Scientist: A loop glutamate, surrounded by binder side chains, marks this site on a phosphoesterase from Gammaproteobacteria. The target's sequence is: MKIGLLADTHMPGSIRELWPQVYDAFSGVDHILHAGDLHTLEVVDELGKLAPTIVSRGNGDAGIIDERIEDTWIMEWEGIRLAMIHHFPTPGKKPAEIIEAKIDRLFDRDRPDVIVYGHTHDESIHLHRDVLLVNPGSPTLPKNQSTRRGTIGLLDIEAGHVTASLFQITEGGIADHPVYTPVVRQPAG

The binder is a nanobody, numbered sequentially along its chain, and starts as: EVQLVESGGRLVRTGGSLRLSCAASGFTFSNYKMGWFRQAPGKEREVVAAIWLDGGITWHADFVKGRFTISRDNAKNTVYLQMNSLKPEDTAVYYCAAISWGSSARDAEYWGQGTQVTVSS

How do they meet?

Colleague: All structures and effects on binding here come from computed models of the complex, not from measurements. That glutamate is target E67, which forms a salt bridge with binder K33 and touches binder A50, W52, W59 and A105. The nanobody's CDR2 loop also covers a hydrophobic patch formed by target I54, W73 and W77. Each trial is compared with the template, meaning the best design so far.

Scientist: The first trial is I57D, in CDR2. The isoleucine rests against target I54, W73 and W77. What happens?

Colleague: The change is predicted to impair binding severely. No reliable pose emerges, probably because aspartate brings a charge onto a hydrophobic patch where shedding water is costly.

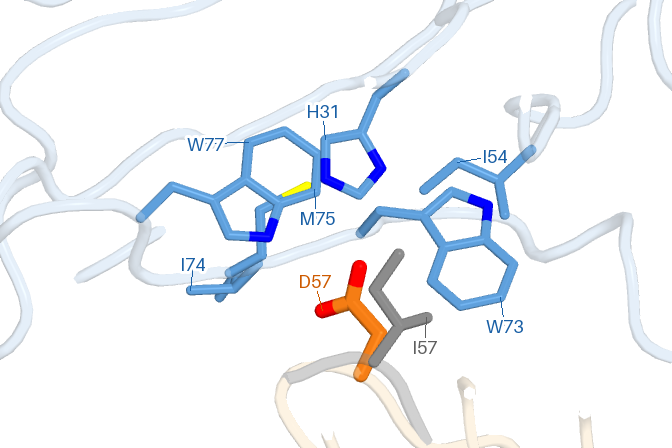
I57D overlaid on the template's pose near target I54, W73 and W77, with the old side chain gray, the new one orange and target residues blue. In every panel, a dashed line is a polar contact in that particular model; a bond that most other predictions lack is treated as absent in the text.

Scientist: What about W52Y/W59K? In CDR2, W52 lies against target I54, E67 and R68, and W59 against target D66, E67 and W73.

Colleague: Together they are predicted to impair binding greatly, and the nanobody's placement becomes uncertain. Losing two broad rings around target E67 may be the cause, though neither change is isolated.

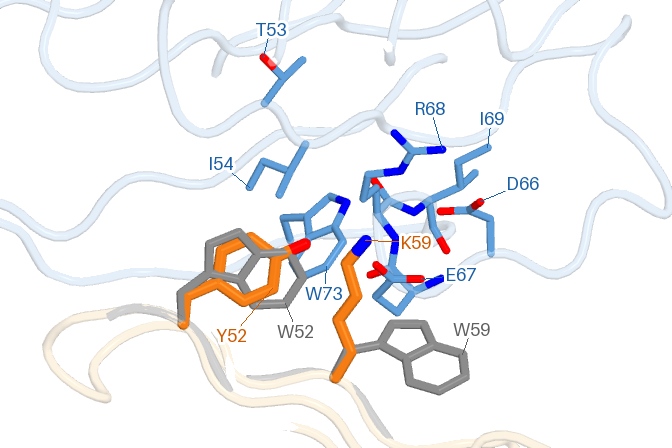
W52Y/W59K overlaid on the template's pose, with target I54, D66, E67, R68 and W73.

Scientist: In CDR3, G102 only grazes target D45, G48 and R68. How does G102L fare?

Colleague: Leucine is predicted to impair binding sharply, leaving no trustworthy contacts to read. The loop may need glycine's small size or its backbone freedom.

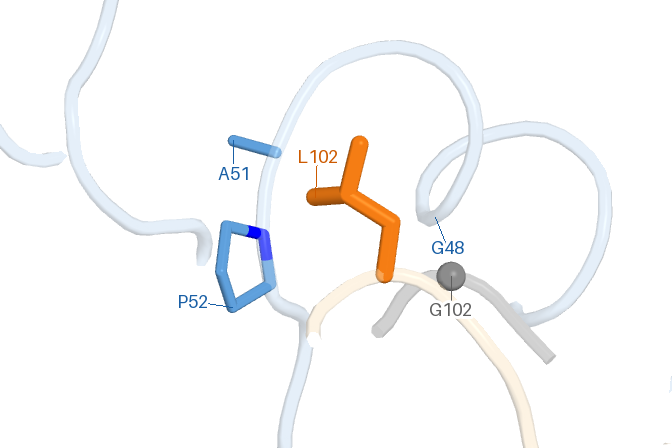
G102L beside target G48, A51 and P52.

Scientist: And S104D? This CDR3 serine lightly touches target D66, E67 and R68.

Colleague: It is predicted to impair binding heavily. The pose is unresolved, but repulsion is plausible, since the change puts a carboxylate near target D66 and E67.

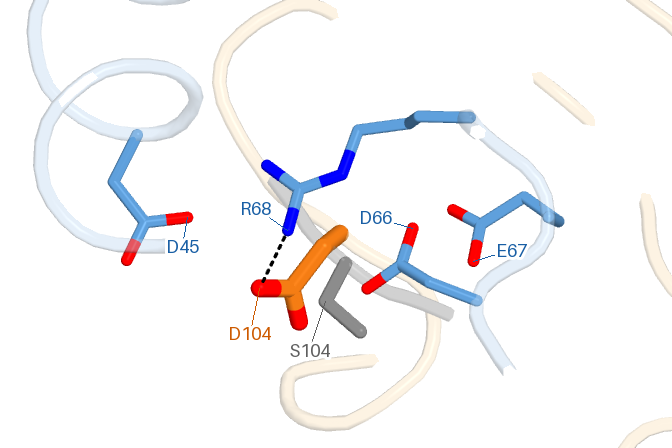
S104D with target D45, D66, E67 and R68.

Scientist: Back in CDR2, G56 just brushes target M75. What does G56Y do?

Colleague: Tyrosine is predicted to impair binding. It only skims target M75, E76 and W77, while binder R106 gains a hydrogen bond to the backbone of target I65. The ring may be too large to settle against this surface.

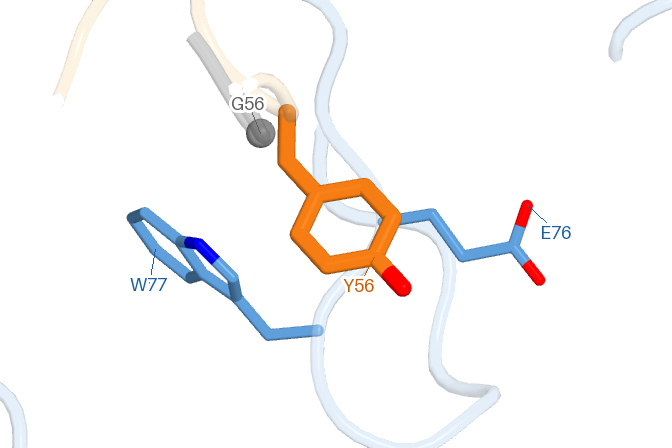
G56Y near target E76 and W77.

Scientist: How about I57L, at the binder isoleucine that sits on target I54, W73 and W77?

Colleague: Predicted binding is essentially unchanged, and the template keeps isoleucine. Leucine retains packing against target I54 and W73, though not W77, which suggests that a similarly sized aliphatic group is enough.

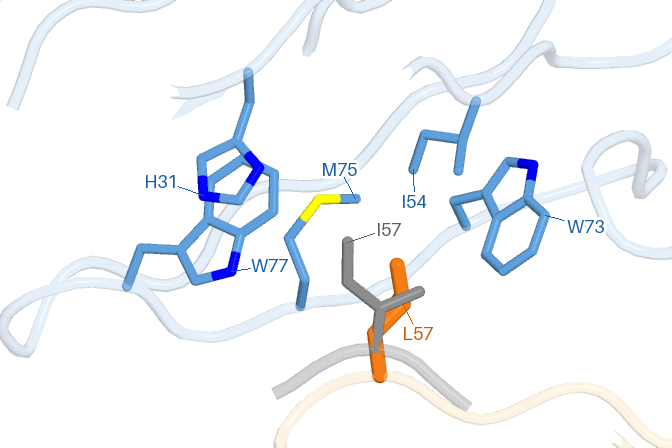
I57L among target I54, W73, M75 and W77.

Scientist: Take S104T/A105M, in CDR3. S104 skims target D66, E67 and R68, while A105 lies against E67 and hydrogen-bonds to it through its own backbone. What follows?

Colleague: The pair is predicted to impair binding greatly, with no dependable pose. Added bulk may crowd the target loop, but either change could be responsible.

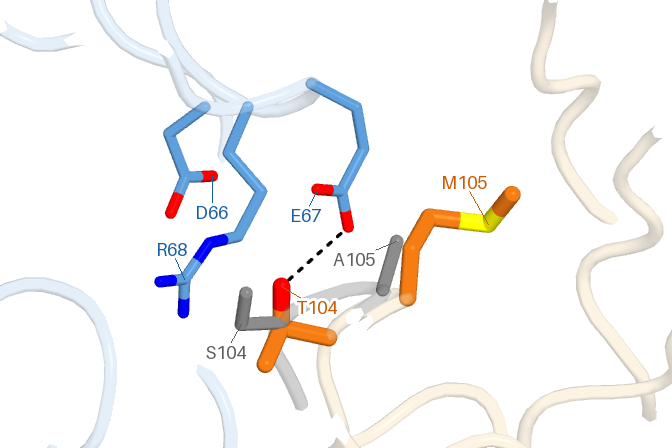
S104T/A105M beside target D66, E67 and R68.

Scientist: And W59Y/S104D? Binder W59 covers target D66, E67 and W73, and S104 sits at the edge of target D66, E67 and R68.

Colleague: These changes are predicted to impair binding severely, and the complex cannot be placed with confidence. S104D has a large cost alone, so this says little about tyrosine at binder position 59.

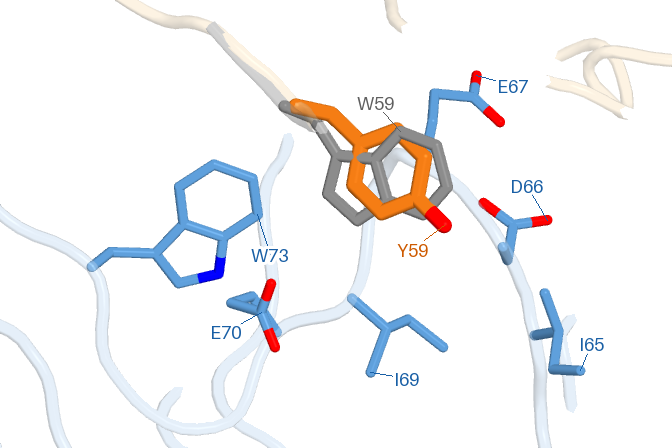
W59Y overlaid on the template's pose, near target D66, E67, I69 and W73.

Scientist: CDR3's S103 makes glancing contact with target E67 and R68. What comes of S103F?

Colleague: Phenylalanine is predicted to impair binding drastically. No convincing pose remains, perhaps because this stretch of CDR3 has no room for a large ring.

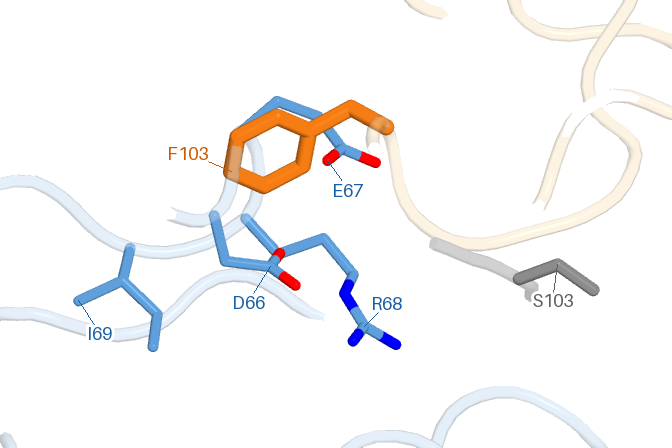
S103F overlaid on the template's pose, by target D66, E67, R68 and I69.

Scientist: What of T58R, where the CDR2 threonine scarcely reaches target W73?

Colleague: This change is predicted to improve binding, and it enters the template. Arginine also scarcely reaches target W73, so the contacts don't explain the gain. Its positive charge might suit the acidic target loop carrying D66, E67 and E70.

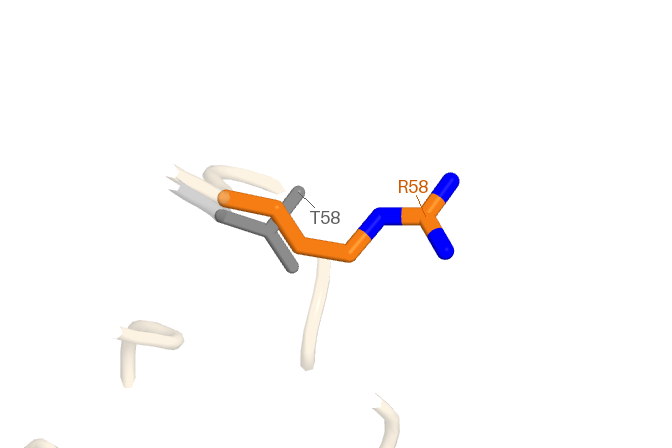
T58R, with no target residue close enough to be drawn.

Scientist: In CDR1, K33 makes the salt bridge to target E67. How does K33H compare?

Colleague: Histidine is predicted to impair binding greatly, leaving the pose in doubt. Being shorter and mostly neutral, it probably cannot replace lysine's charge pairing.

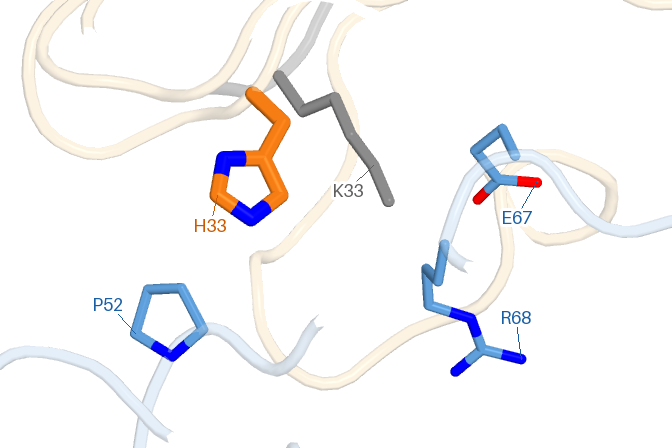
K33H with target P52, E67 and R68.

Scientist: Binder A105 touches target E67 and gives it a backbone hydrogen bond. What about A105Y?

Colleague: It is predicted to impair binding. Tyrosine keeps both interactions, but binder S104 loses a hydrogen bond to target D66. The ring may nudge the neighbouring part of CDR3 out of position.

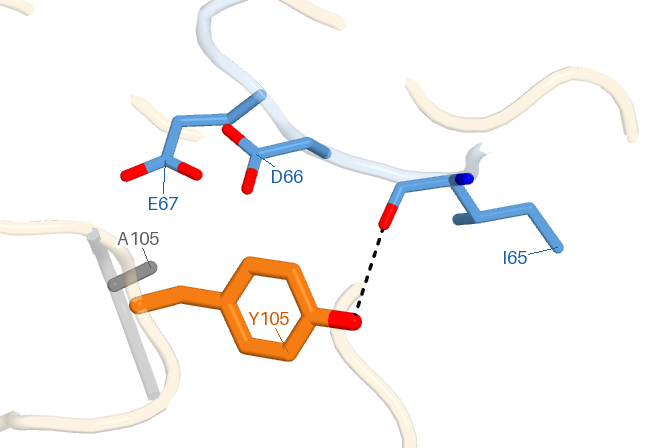
A105Y beside target I65, D66 and E67.

Scientist: Binder D54, in CDR2, has no consistent contact with the target. What does D54Y bring?

Colleague: The change is predicted to impair binding. Tyrosine finds no lasting partner either. Elsewhere, binder W59 gains a hydrogen bond to the backbone of target D66, while binder S104 loses its bond to that residue. The effect seems indirect, and its cause is unclear.

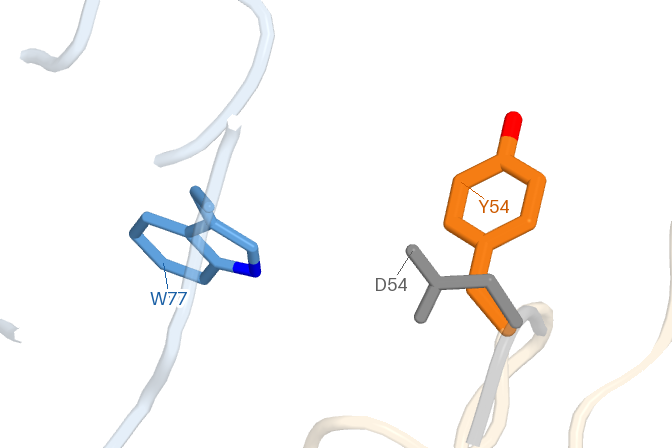
D54Y near target W77.

Scientist: Consider K33W/G102T. The binder's lysine pairs with target E67, and its glycine grazes target G48 and R68. What is the outcome?

Colleague: Together they are predicted to impair binding severely, and no credible arrangement emerges. Tryptophan cannot form the salt bridge and threonine may constrain CDR3, but their shares cannot be separated.

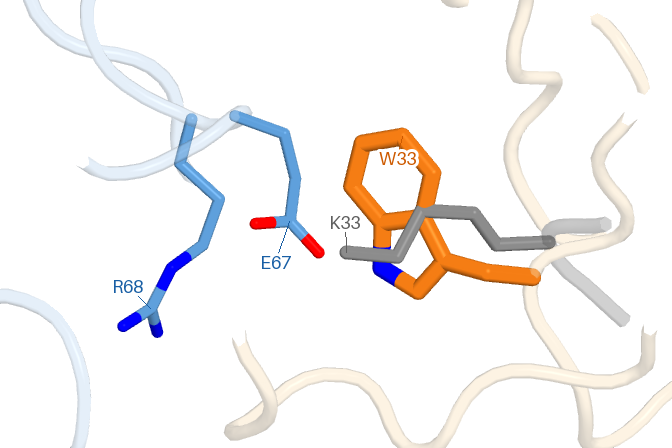
K33W beside target E67 and R68.

Scientist: And I57F, replacing the binder's isoleucine over target I54, W73 and W77?

Colleague: Phenylalanine is predicted to impair binding sharply, with the pose left uncertain. Since leucine is tolerated, this patch seems to select for size and shape as well as hydrophobicity.

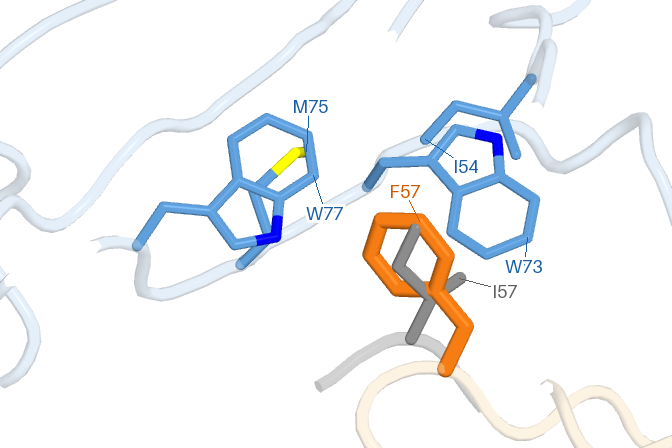
I57F among target I54, W73, M75 and W77.

Scientist: Binder G56 has only that faint contact with target M75. How does G56V do?

Colleague: Valine is predicted to improve binding, so it joins T58R in the template. It nestles against target M75 and W77. A compact, branched side chain probably extends the hydrophobic contact where tyrosine's long ring fits poorly.

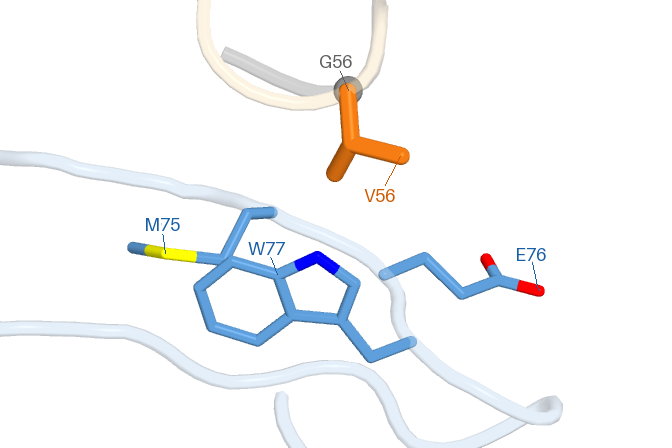
G56V with target M75, E76 and W77.

Scientist: What about W101A/S103G, in CDR3? W101 lies across target L50, A51 and P52, and S103 brushes target E67 and R68.

Colleague: The pair is predicted to improve binding, and both changes are carried forward. Binder A101 merely grazes target P52, while G103 keeps the light contact with target E67 and R68. The contacts don't account for the gain, since packing is lost. A smaller, more flexible loop may seat better, but neither change can be credited alone.

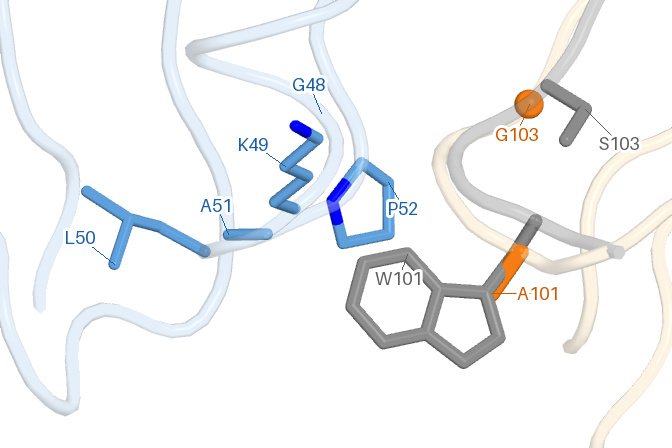
W101A/S103G near target G48, L50, A51 and P52.

Scientist: And K33R/I57Y? Binder K33 presses against target E67 and forms the salt bridge, while I57 rests on target I54, W73 and W77.

Colleague: This combination is predicted to impair binding greatly. Arginine keeps the salt bridge without the packing, and tyrosine touches the same patch plus target M75, so the contacts hardly explain so large a loss. A poorly fitting ring would agree with I57F, though arginine may contribute.

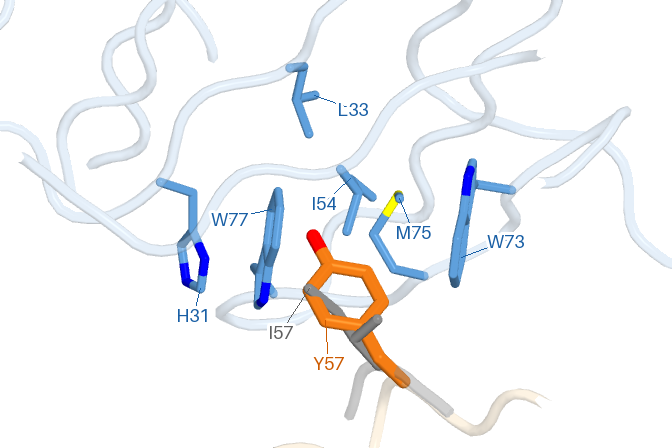
I57Y among target I54, W73, M75 and W77.

Scientist: Which design is best overall?

Colleague: The one carrying G56V/T58R/W101A/S103G, a set predicted to improve binding greatly over the start, with a confidently modelled interface. Its sequence is: EVQLVESGGRLVRTGGSLRLSCAASGFTFSNYKMGWFRQAPGKEREVVAAIWLDGVIRWHADFVKGRFTISRDNAKNTVYLQMNSLKPEDTAVYYCAAISAGGSARDAEYWGQGTQVTVSS

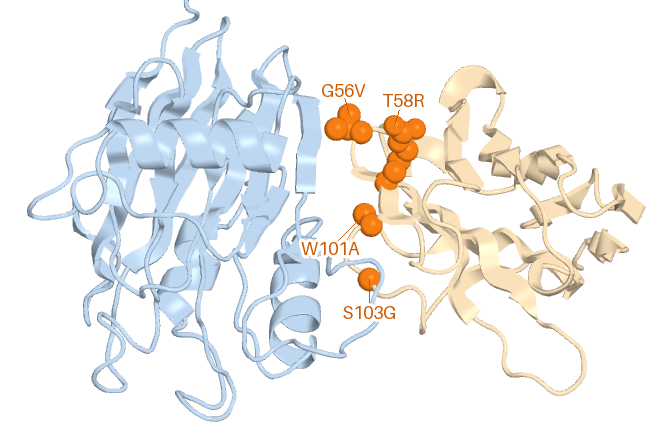
The whole final complex, with the target pale blue, the binder pale orange and side chains that differ from the start as orange spheres.

Scientist: What does this target want from a binder?

Colleague: The predictions favor enclosing target E67, with lysine at binder position 33 for the salt bridge, tryptophans at 52 and 59 around it, and alanines at 50 and 105, the latter supplying a backbone hydrogen bond. In the final model, binder W59 also hydrogen-bonds to the backbone of target I69. Binder K65 and R106 form salt bridges with target E70 and D45, respectively, although like charges remain close: binder D62 by target E70, and binder R106 by target R68.

On the hydrophobic patch of target I54, W73, M75 and W77, they favor compact aliphatic side chains, namely valine at binder position 56 and isoleucine or leucine at 57. They also favor arginine at 58 and a run of small residues in CDR3, from A101 through A105.

They disfavor aromatic rings at binder positions 54, 56, 57, 103 and 105, leucine at 102, aspartate at 57 or 104, and histidine at 33. The case for keeping binder W52 and W59 is less direct, resting on their contacts and on paired changes.